# Reading a Charged, Ridged Epitope: Heavy and Light Chain Changes Against a Cystatin Domain

The target is a cystatin domain-containing protein from Durocryptodira, a group of turtles. The site poses a mixed chemical problem. Arg15, Lys43 and Lys94 are positively charged, Glu9 and Asp12 are negatively charged, and Leu11, Val40 and Ile42 are greasy. A binder has to answer each charge with its opposite while still covering the nonpolar surface between them.

The binder is an antibody Fv with a heavy and a light chain. Structures and outcomes here are all computed; no affinity has been measured. Each variant is compared with the running best, which is the starting design until a variant replaces it. Residues are numbered sequentially along each chain as shown.

Target: MSSMGGWSETLDATRKVQVIADEVKPQLEEKDKKPYPVFVAIKYRSQMVAGTNYLIKVSVSNSNDECVHLKVFQSLPHEKKGPSLTSYETGKTKNDPLEPF

Starting design: VH: EVQLQESGPSLVKPSQTLSLTCSVTGDITDDDYWSWIRKFPGNKLEYMGYIFFAEYTDYHPSLKSRISITRDTSKNQYYLQLNSVTTEDTATYYCASQDGDVWGAGTTVTVSS VL: DIVLTQSPATLSVTPGDSVSLSCRASQSVSSNLHWYQQKSHESPRLLIKYASTLMSGIPSRFSGSGSGTDFTLSINSVETEDFGMYFCQQSLLTIKTFGGGTKLEIK

## Heavy Y33R/F53Q

In the starting design, heavy Tyr33 (CDR-H1) packs on target Asp12 and its side chain hydrogen-bonds to the backbone of Ile42. Heavy Phe53 (CDR-H2) packs on target Arg15 and Gln18. Which better describes the Y33R/F53Q variant: a stronger binder than the running best, or a weaker one?

Result: A weaker one, by prediction, so the starting design stays. Arg33 now hydrogen-bonds to the backbone of target Ala13, while Gln53 only grazes Arg15. Nearby, heavy Asp32 loses its packing on Thr14 and Arg15. Losing the aromatic ring at 53 may contribute, but the two changes cannot be separated.

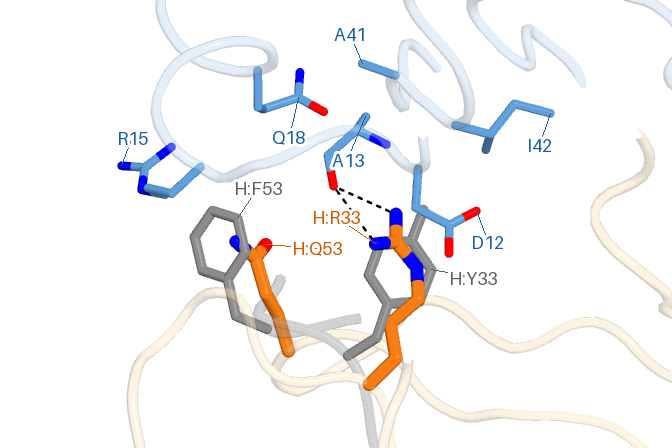
Heavy Y33R/F53Q near target Asp12, Ala13, Arg15, Gln18, Ala41 and Ile42, with old side chains in gray, new ones in orange and target residues in blue. The close-ups each come from a single predicted structure, whose polar contacts are dashed; the discussion ignores those that don't recur across predictions.

## Heavy F53I

Heavy Phe53 again lies over target Arg15 and Gln18, and this time it changes alone, to a smaller greasy residue. Does the F53I variant bind the target more tightly than the running best does?

Result: No, far less tightly, according to the prediction. Phe53 is kept. The model does not settle on a trustworthy pose, so there are no new contacts to interpret. A plausible reading is that isoleucine, lacking an aromatic ring, cannot replace phenylalanine's flat surface.

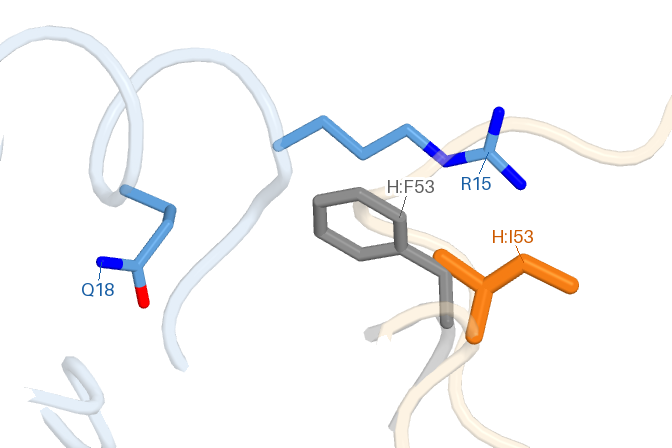
Heavy F53I laid onto the earlier design's pose, beside target Arg15 and Gln18.

## Light S30G/T94A

Light Ser30 (CDR-L1) makes only slight contact with target Glu9. Light Thr94 (CDR-L3) packs on Ile42. Both changes trim the side chain. Predict the direction in which S30G/T94A shifts affinity for the target.

Result: Neither direction; affinity is likely unchanged, and the running best stays as it is. Gly30 has no steady contact with the target, and Ala94 just brushes Lys43. The small side chains removed probably contribute little here, although two opposing effects could also cancel.

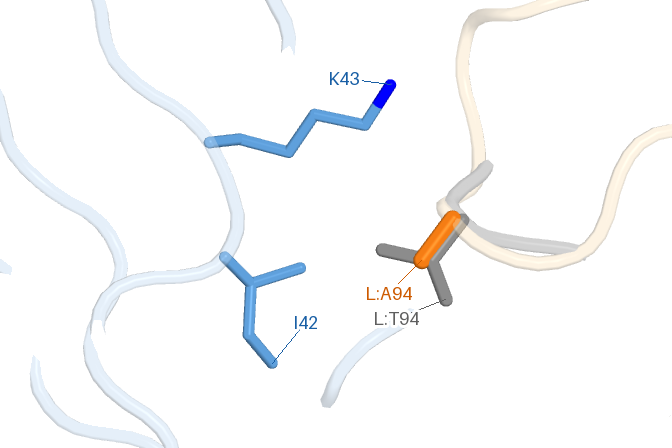
Light T94A, with target Ile42 and Lys43.

## Heavy Y56V

Heavy Tyr56 (CDR-H2) packs on target Val40, Ile42 and Ser59, and its side chain hydrogen-bonds to Lys94. Valine is greasy too, but much smaller. Would the Y56V variant bind the target weaker than the running best, or stronger?

Result: Much weaker, most likely, so Tyr56 stays. No reliable pose emerges, and the new contacts are unknown. Valine has neither the broad ring nor the hydroxyl of tyrosine, which probably leaves this surface poorly covered.

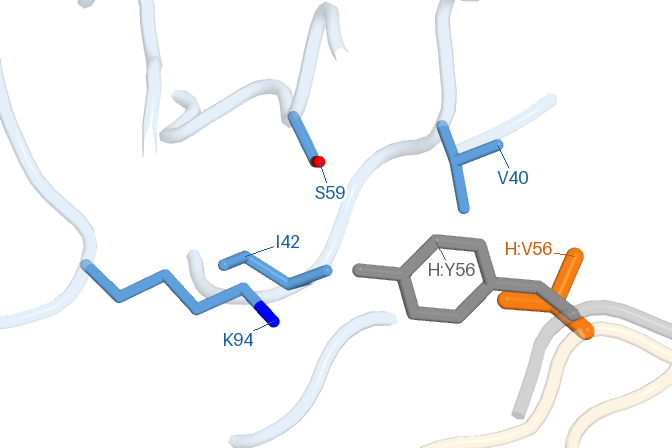
Heavy Y56V, with target Val40, Ile42, Ser59 and Lys94.

## Heavy D32T/F53D

Heavy Asp32 (CDR-H1) packs on target Thr14 and Arg15, forms a salt bridge with Arg15 and hydrogen-bonds to its backbone. Phe53 packs on Arg15 and Gln18. The pair of changes removes a negative charge at 32 and places one at 53. Which better describes the D32T/F53D variant: a stronger binder than the running best, or a weaker one?

Result: A much weaker one, as predicted, and neither change is carried forward. The model offers no dependable pose. Moving the acid to 53 apparently does not make up for losing both Asp32 and the aromatic ring, but the share of each change is unknown.

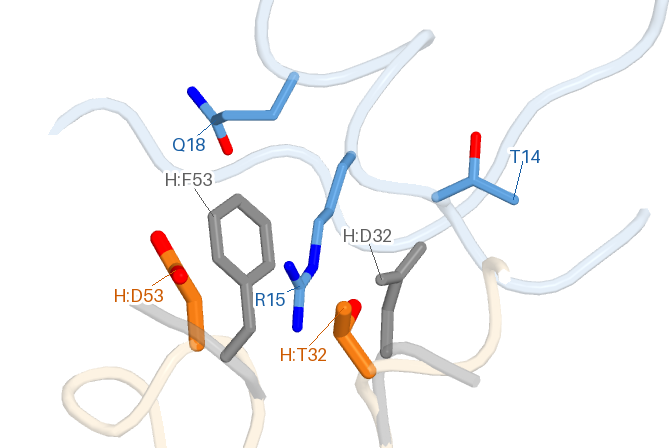
Heavy D32T/F53D laid onto the earlier design's pose, with target Thr14, Arg15 and Gln18.

## Light L92I

Light Leu92 (CDR-L3) sits at the edge of the interface, just touching target Lys43. Isoleucine has the same number of atoms in a different shape. Does the L92I variant bind the target more tightly than the running best does?

Result: Yes, more tightly, by prediction, and L92I joins the running best. Ile92 now packs on target Thr10. That added contact likely helps, and it comes from a change of shape rather than of size or charge.

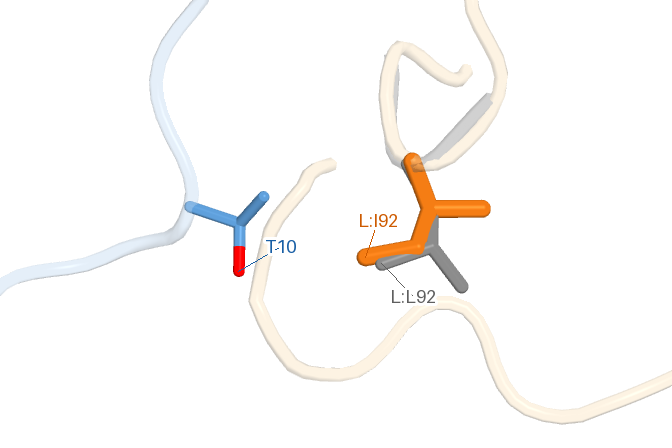
Light L92I, with target Thr10.

## Heavy Y56Q with light L93Y

Heavy Tyr56 still covers Val40, Ile42 and Ser59 and hydrogen-bonds to Lys94. Light Leu93 (CDR-L3) packs on target Asn95. Predict the direction in which heavy Y56Q/light L93Y shifts affinity for the target.

Result: Downward; affinity likely drops, and both original residues stay. Gln56 packs only on Val40, while Tyr93 still packs on Asn95. The visible loss is on the heavy chain, where glutamine lacks the aromatic surface, though the pairing prevents a firm assignment.

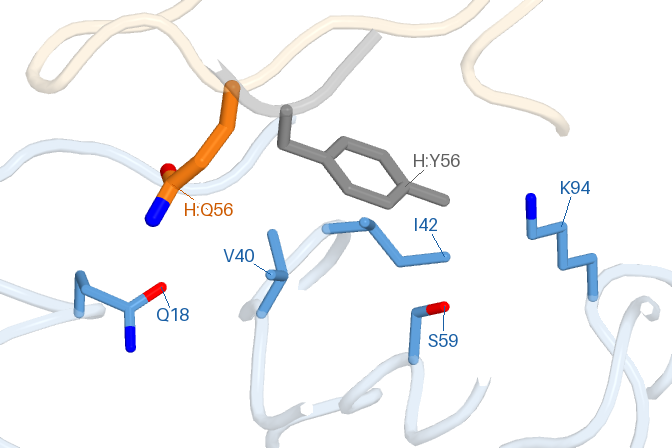
Heavy Y56Q, with target Gln18, Val40, Ile42, Ser59 and Lys94.

## Light K96R

Light Lys96 (CDR-L3) forms a salt bridge with target Asp12, but also lies near the like charge of Lys43. Arginine keeps the positive charge. Would the K96R variant bind the target weaker than the running best, or stronger?

Result: Stronger, most likely, and K96R is carried forward. Arg96 keeps both the salt bridge and the nearby like charge. On the heavy chain, Asp30 takes over the salt bridge to Arg15 from Asp32, and Asp31 packs on Thr14. Phe52 loses Val40, and Tyr56 loses its hydrogen bond to Lys94. The contacts at 96 itself do not explain the gain.

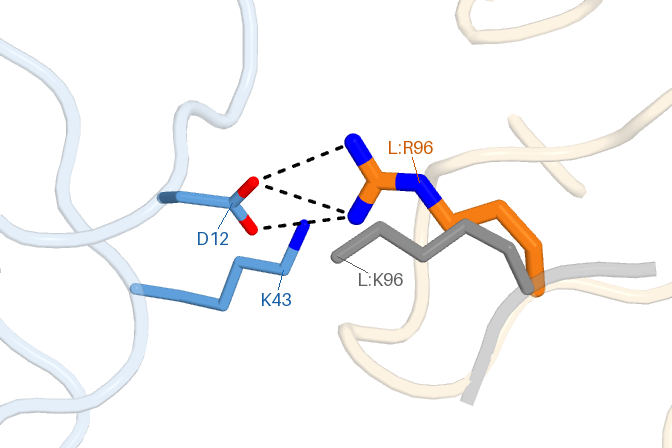
Light K96R between target Asp12 and Lys43.

## Light Y50V

Light Tyr50 (CDR-L2) packs on target Glu9 in the running best. Which better describes the Y50V variant: a stronger binder than the running best, or a weaker one?

Result: A much weaker one, by prediction, so Tyr50 remains. Val50 still packs on Glu9, but light Ile92 loses its packing on Thr10. Valine's smaller side chain probably covers this edge less well than tyrosine's ring.

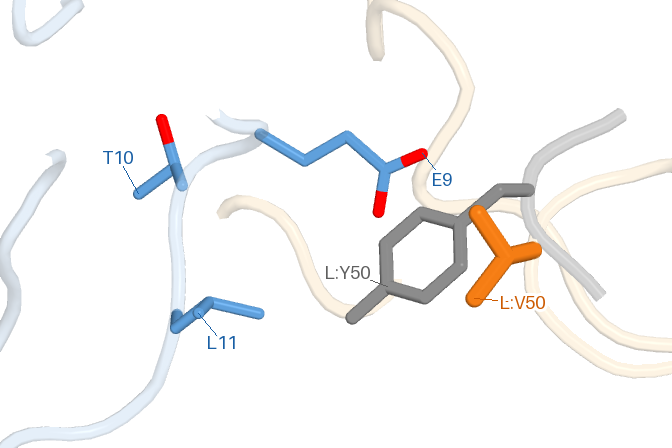
Light Y50V, with target Glu9, Thr10 and Leu11.

## Heavy F53L

Phe53 now packs on target Arg15 alone. Leucine is greasy and flexible, but not aromatic. Does the F53L variant bind the target more tightly than the running best does?

Result: No, less tightly, the prediction says, and Phe53 is retained. Leu53 actually packs on both Arg15 and Gln18, and Phe52 regains Val40. However, Asp30 loses its salt bridge and packing at Arg15, and Asp31 loses Thr14. The loss of the neighboring charge pairing may outweigh the local gain.

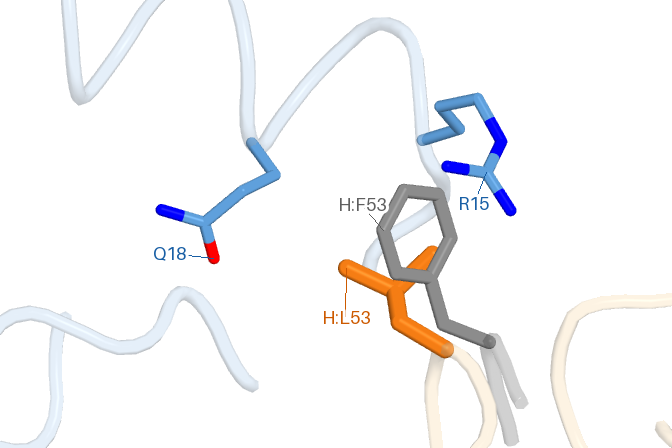
Heavy F53L, with target Arg15 and Gln18.

## Light S91D

Light Ser91 (CDR-L3) uses its backbone to hydrogen-bond to target Lys43. Aspartate would bring a negative charge close to that lysine. Predict the direction in which S91D shifts affinity for the target.

Result: Sharply downward; affinity likely drops a great deal, and Ser91 stays. The backbone hydrogen bond survives, but the whole pose shifts and Ile92 no longer packs on Thr10. Perhaps the larger, charged side chain is poorly accommodated here, despite the lysine nearby.

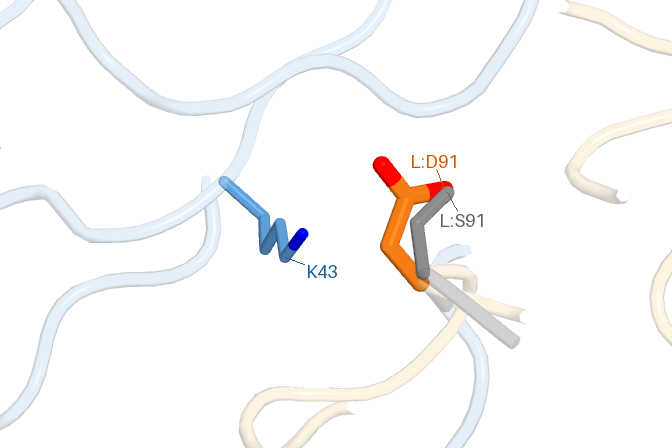
Light S91D, with target Lys43.

## Heavy D58W

Heavy Asp58 (CDR-H2) forms a salt bridge with target Lys94. Tryptophan trades that charge for a large aromatic surface. Would the D58W variant bind the target weaker than the running best, or stronger?

Result: Much weaker, most likely, so Asp58 is kept. Trp58 finds no lasting contact with the target. Phe52 gains Val40 but loses Thr14, and Phe53 gains Thr14, while Asp30 swaps its salt bridge with Arg15 for a backbone hydrogen bond. Losing the negative charge opposite Lys94 is the likeliest cause.

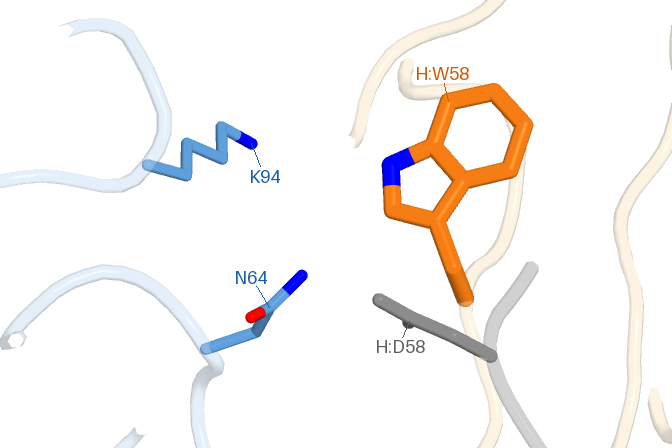
Heavy D58W, with target Asn64 and Lys94.

## Heavy D30Q/F52I

Heavy Asp30 (CDR-H1) packs on target Arg15 and forms a salt bridge with it. Heavy Phe52 (CDR-H2) packs on Thr14. Which better describes the D30Q/F52I variant: a stronger binder than the running best, or a weaker one?

Result: A weaker one, by prediction; both changes are dropped. Gln30 has no stable contact, and Ile52 only skims Val40 and Ala41. Tyr56 gains Ser59 and a hydrogen bond to Lys94, but Asp31 loses its contacts with Thr14 and the Arg15 backbone, and Tyr33 loses its hydrogen bond to Ala13. Removing a charge that pairs with Arg15 may hurt, though the effect of F52I is not isolated.

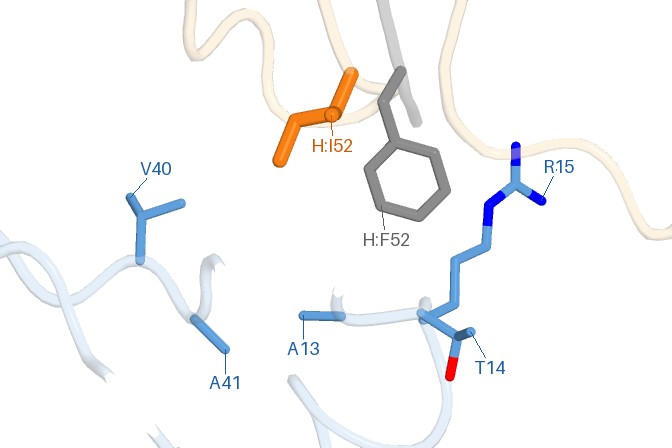
Heavy F52I, with target Ala13, Thr14, Arg15, Val40 and Ala41.

## Heavy F53M

Phe53 packs on target Arg15. Methionine is long, flexible and greasy. Does the F53M variant bind the target more tightly than the running best does?

Result: No, far less tightly, in the prediction, and Phe53 stays once more. The model cannot place this variant reliably, so contacts give no explanation. Like isoleucine and leucine, methionine lacks an aromatic ring, which may be what this position needs.

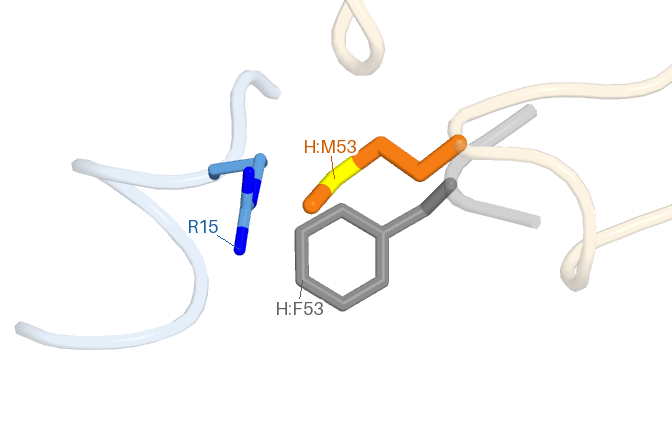
Heavy F53M laid onto the earlier design's pose, with target Arg15.

## Heavy Y33Q/F52N

Tyr33 packs on target Asp12 and hydrogen-bonds to the backbone of Ala13. Phe52 packs on Thr14. Both changes replace an aromatic residue with a polar one. Predict the direction in which Y33Q/F52N shifts affinity for the target.

Result: Upward; affinity likely rises, and both changes enter the running best. Gln33 keeps the hydrogen bond to Ala13, and Asn52 makes only light contact with Val40 and Ala41. Phe53 gains Thr14 and Gln18, although light Ile92 loses Thr10. The smaller Asn52 may leave Phe53 more room, but the pair is not separated.

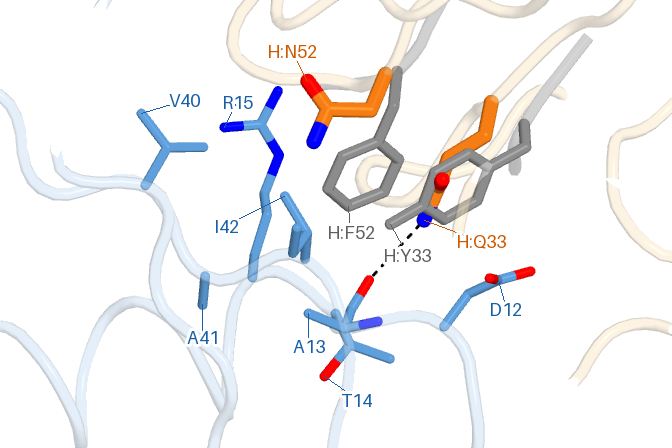
Heavy Y33Q/F52N, with target Asp12, Ala13, Thr14, Arg15, Val40, Ala41 and Ile42.

## Heavy D31Y/Q98N

Heavy Asp31 (CDR-H1) packs on target Thr14 and Arg15 and hydrogen-bonds to the backbone of Arg15. Heavy Gln98 (CDR-H3) barely reaches Asp12. Would the D31Y/Q98N variant bind the target weaker than the running best, or stronger?

Result: Stronger, most likely, and both changes are carried forward. Tyr31 has no steady contact, but Asn98 hydrogen-bonds to Asp12. Asp32 packs on Thr14 and regains the salt bridge with Arg15 as Asp30 lets go, and Gln33 packs on Asp12. Tyr56 loses its hydrogen bond to Lys94. The new polar contact with Asp12 may help, but the credit belongs to the pair.

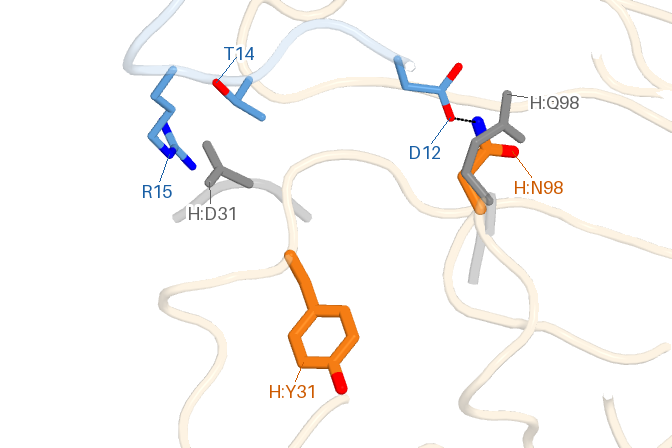
Heavy D31Y/Q98N, with target Asp12, Thr14 and Arg15.

## Heavy D32R

Asp32 now packs on target Thr14 and holds the salt bridge with Arg15. Arginine reverses its charge. Which better describes the D32R variant: a stronger binder than the running best, or a weaker one?

Result: A weaker one, by prediction, so Asp32 stays. Arg32 makes no steady contact. Heavy Ala54 also loses Val40, and light Thr94 loses Lys94. A positive charge facing Arg15 likely repels it where aspartate attracts.

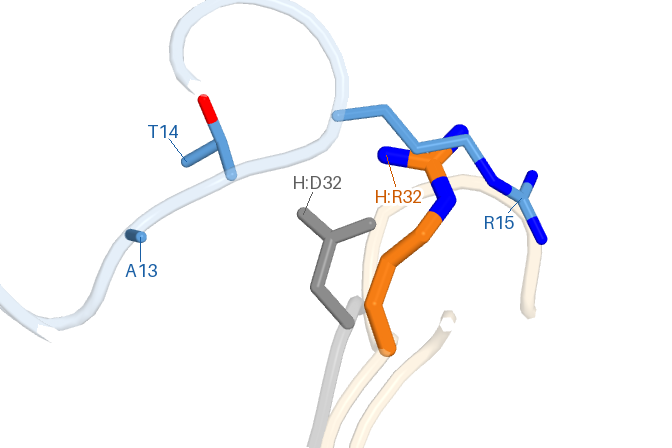
Heavy D32R, with target Ala13, Thr14 and Arg15.

## The final design

The overall best is the running best after D31Y/Q98N. It combines heavy D31Y, Y33Q, F52N and Q98N with light L92I and K96R. It is predicted to bind far more strongly than the starting design, with a confidently modelled interface.

Final design: VH: EVQLQESGPSLVKPSQTLSLTCSVTGDITDYDQWSWIRKFPGNKLEYMGYINFAEYTDYHPSLKSRISITRDTSKNQYYLQLNSVTTEDTATYYCASNDGDVWGAGTTVTVSS VL: DIVLTQSPATLSVTPGDSVSLSCRASQSVSSNLHWYQQKSHESPRLLIKYASTLMSGIPSRFSGSGSGTDFTLSINSVETEDFGMYFCQQSILTIRTFGGGTKLEIK

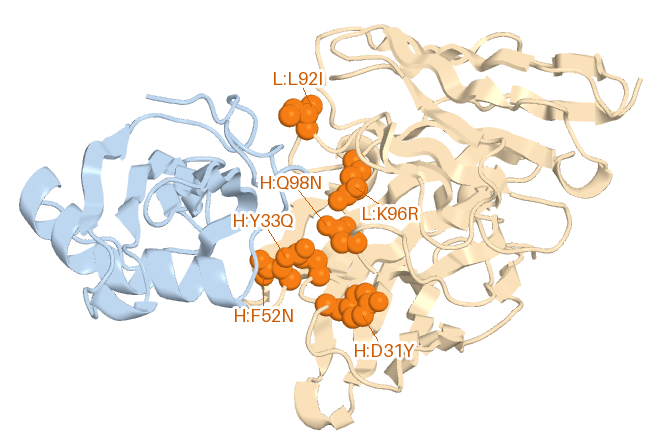
The whole final complex, with the target in pale blue, the binder in pale orange and the side chains that differ from the start as orange spheres.

## What this target wants from a binder

The predictions favor an acid opposite each key basic residue. Heavy Asp58 should face Lys94, and heavy Asp32 should face Arg15; reversing the charge at 32 is unfavorable. On the other side, light position 96 should be positive to pair with Asp12, with arginine preferred over lysine.

They also favor aromatic residues at three places. Heavy Phe53 covers Arg15 and its surroundings, and every replacement tried there fares worse, alone or in a pair. Heavy Tyr56 covers Ile42 and Ser59; its hydrogen bond to Lys94 seems dispensable, since it is absent from the final design. Light Tyr50 packs on Glu9 and Leu11, and valine is a poor substitute.

Not every position wants a ring. Glutamine at heavy 33 and asparagine at heavy 52 are favored together, as are tyrosine at heavy 31 and asparagine at heavy 98, but their separate effects remain unknown. Light position 92 favors isoleucine, even though its contact with Thr10 does not persist in the final design. Light position 91 is best left small and uncharged, while trimming light 30 and 94 together changes little.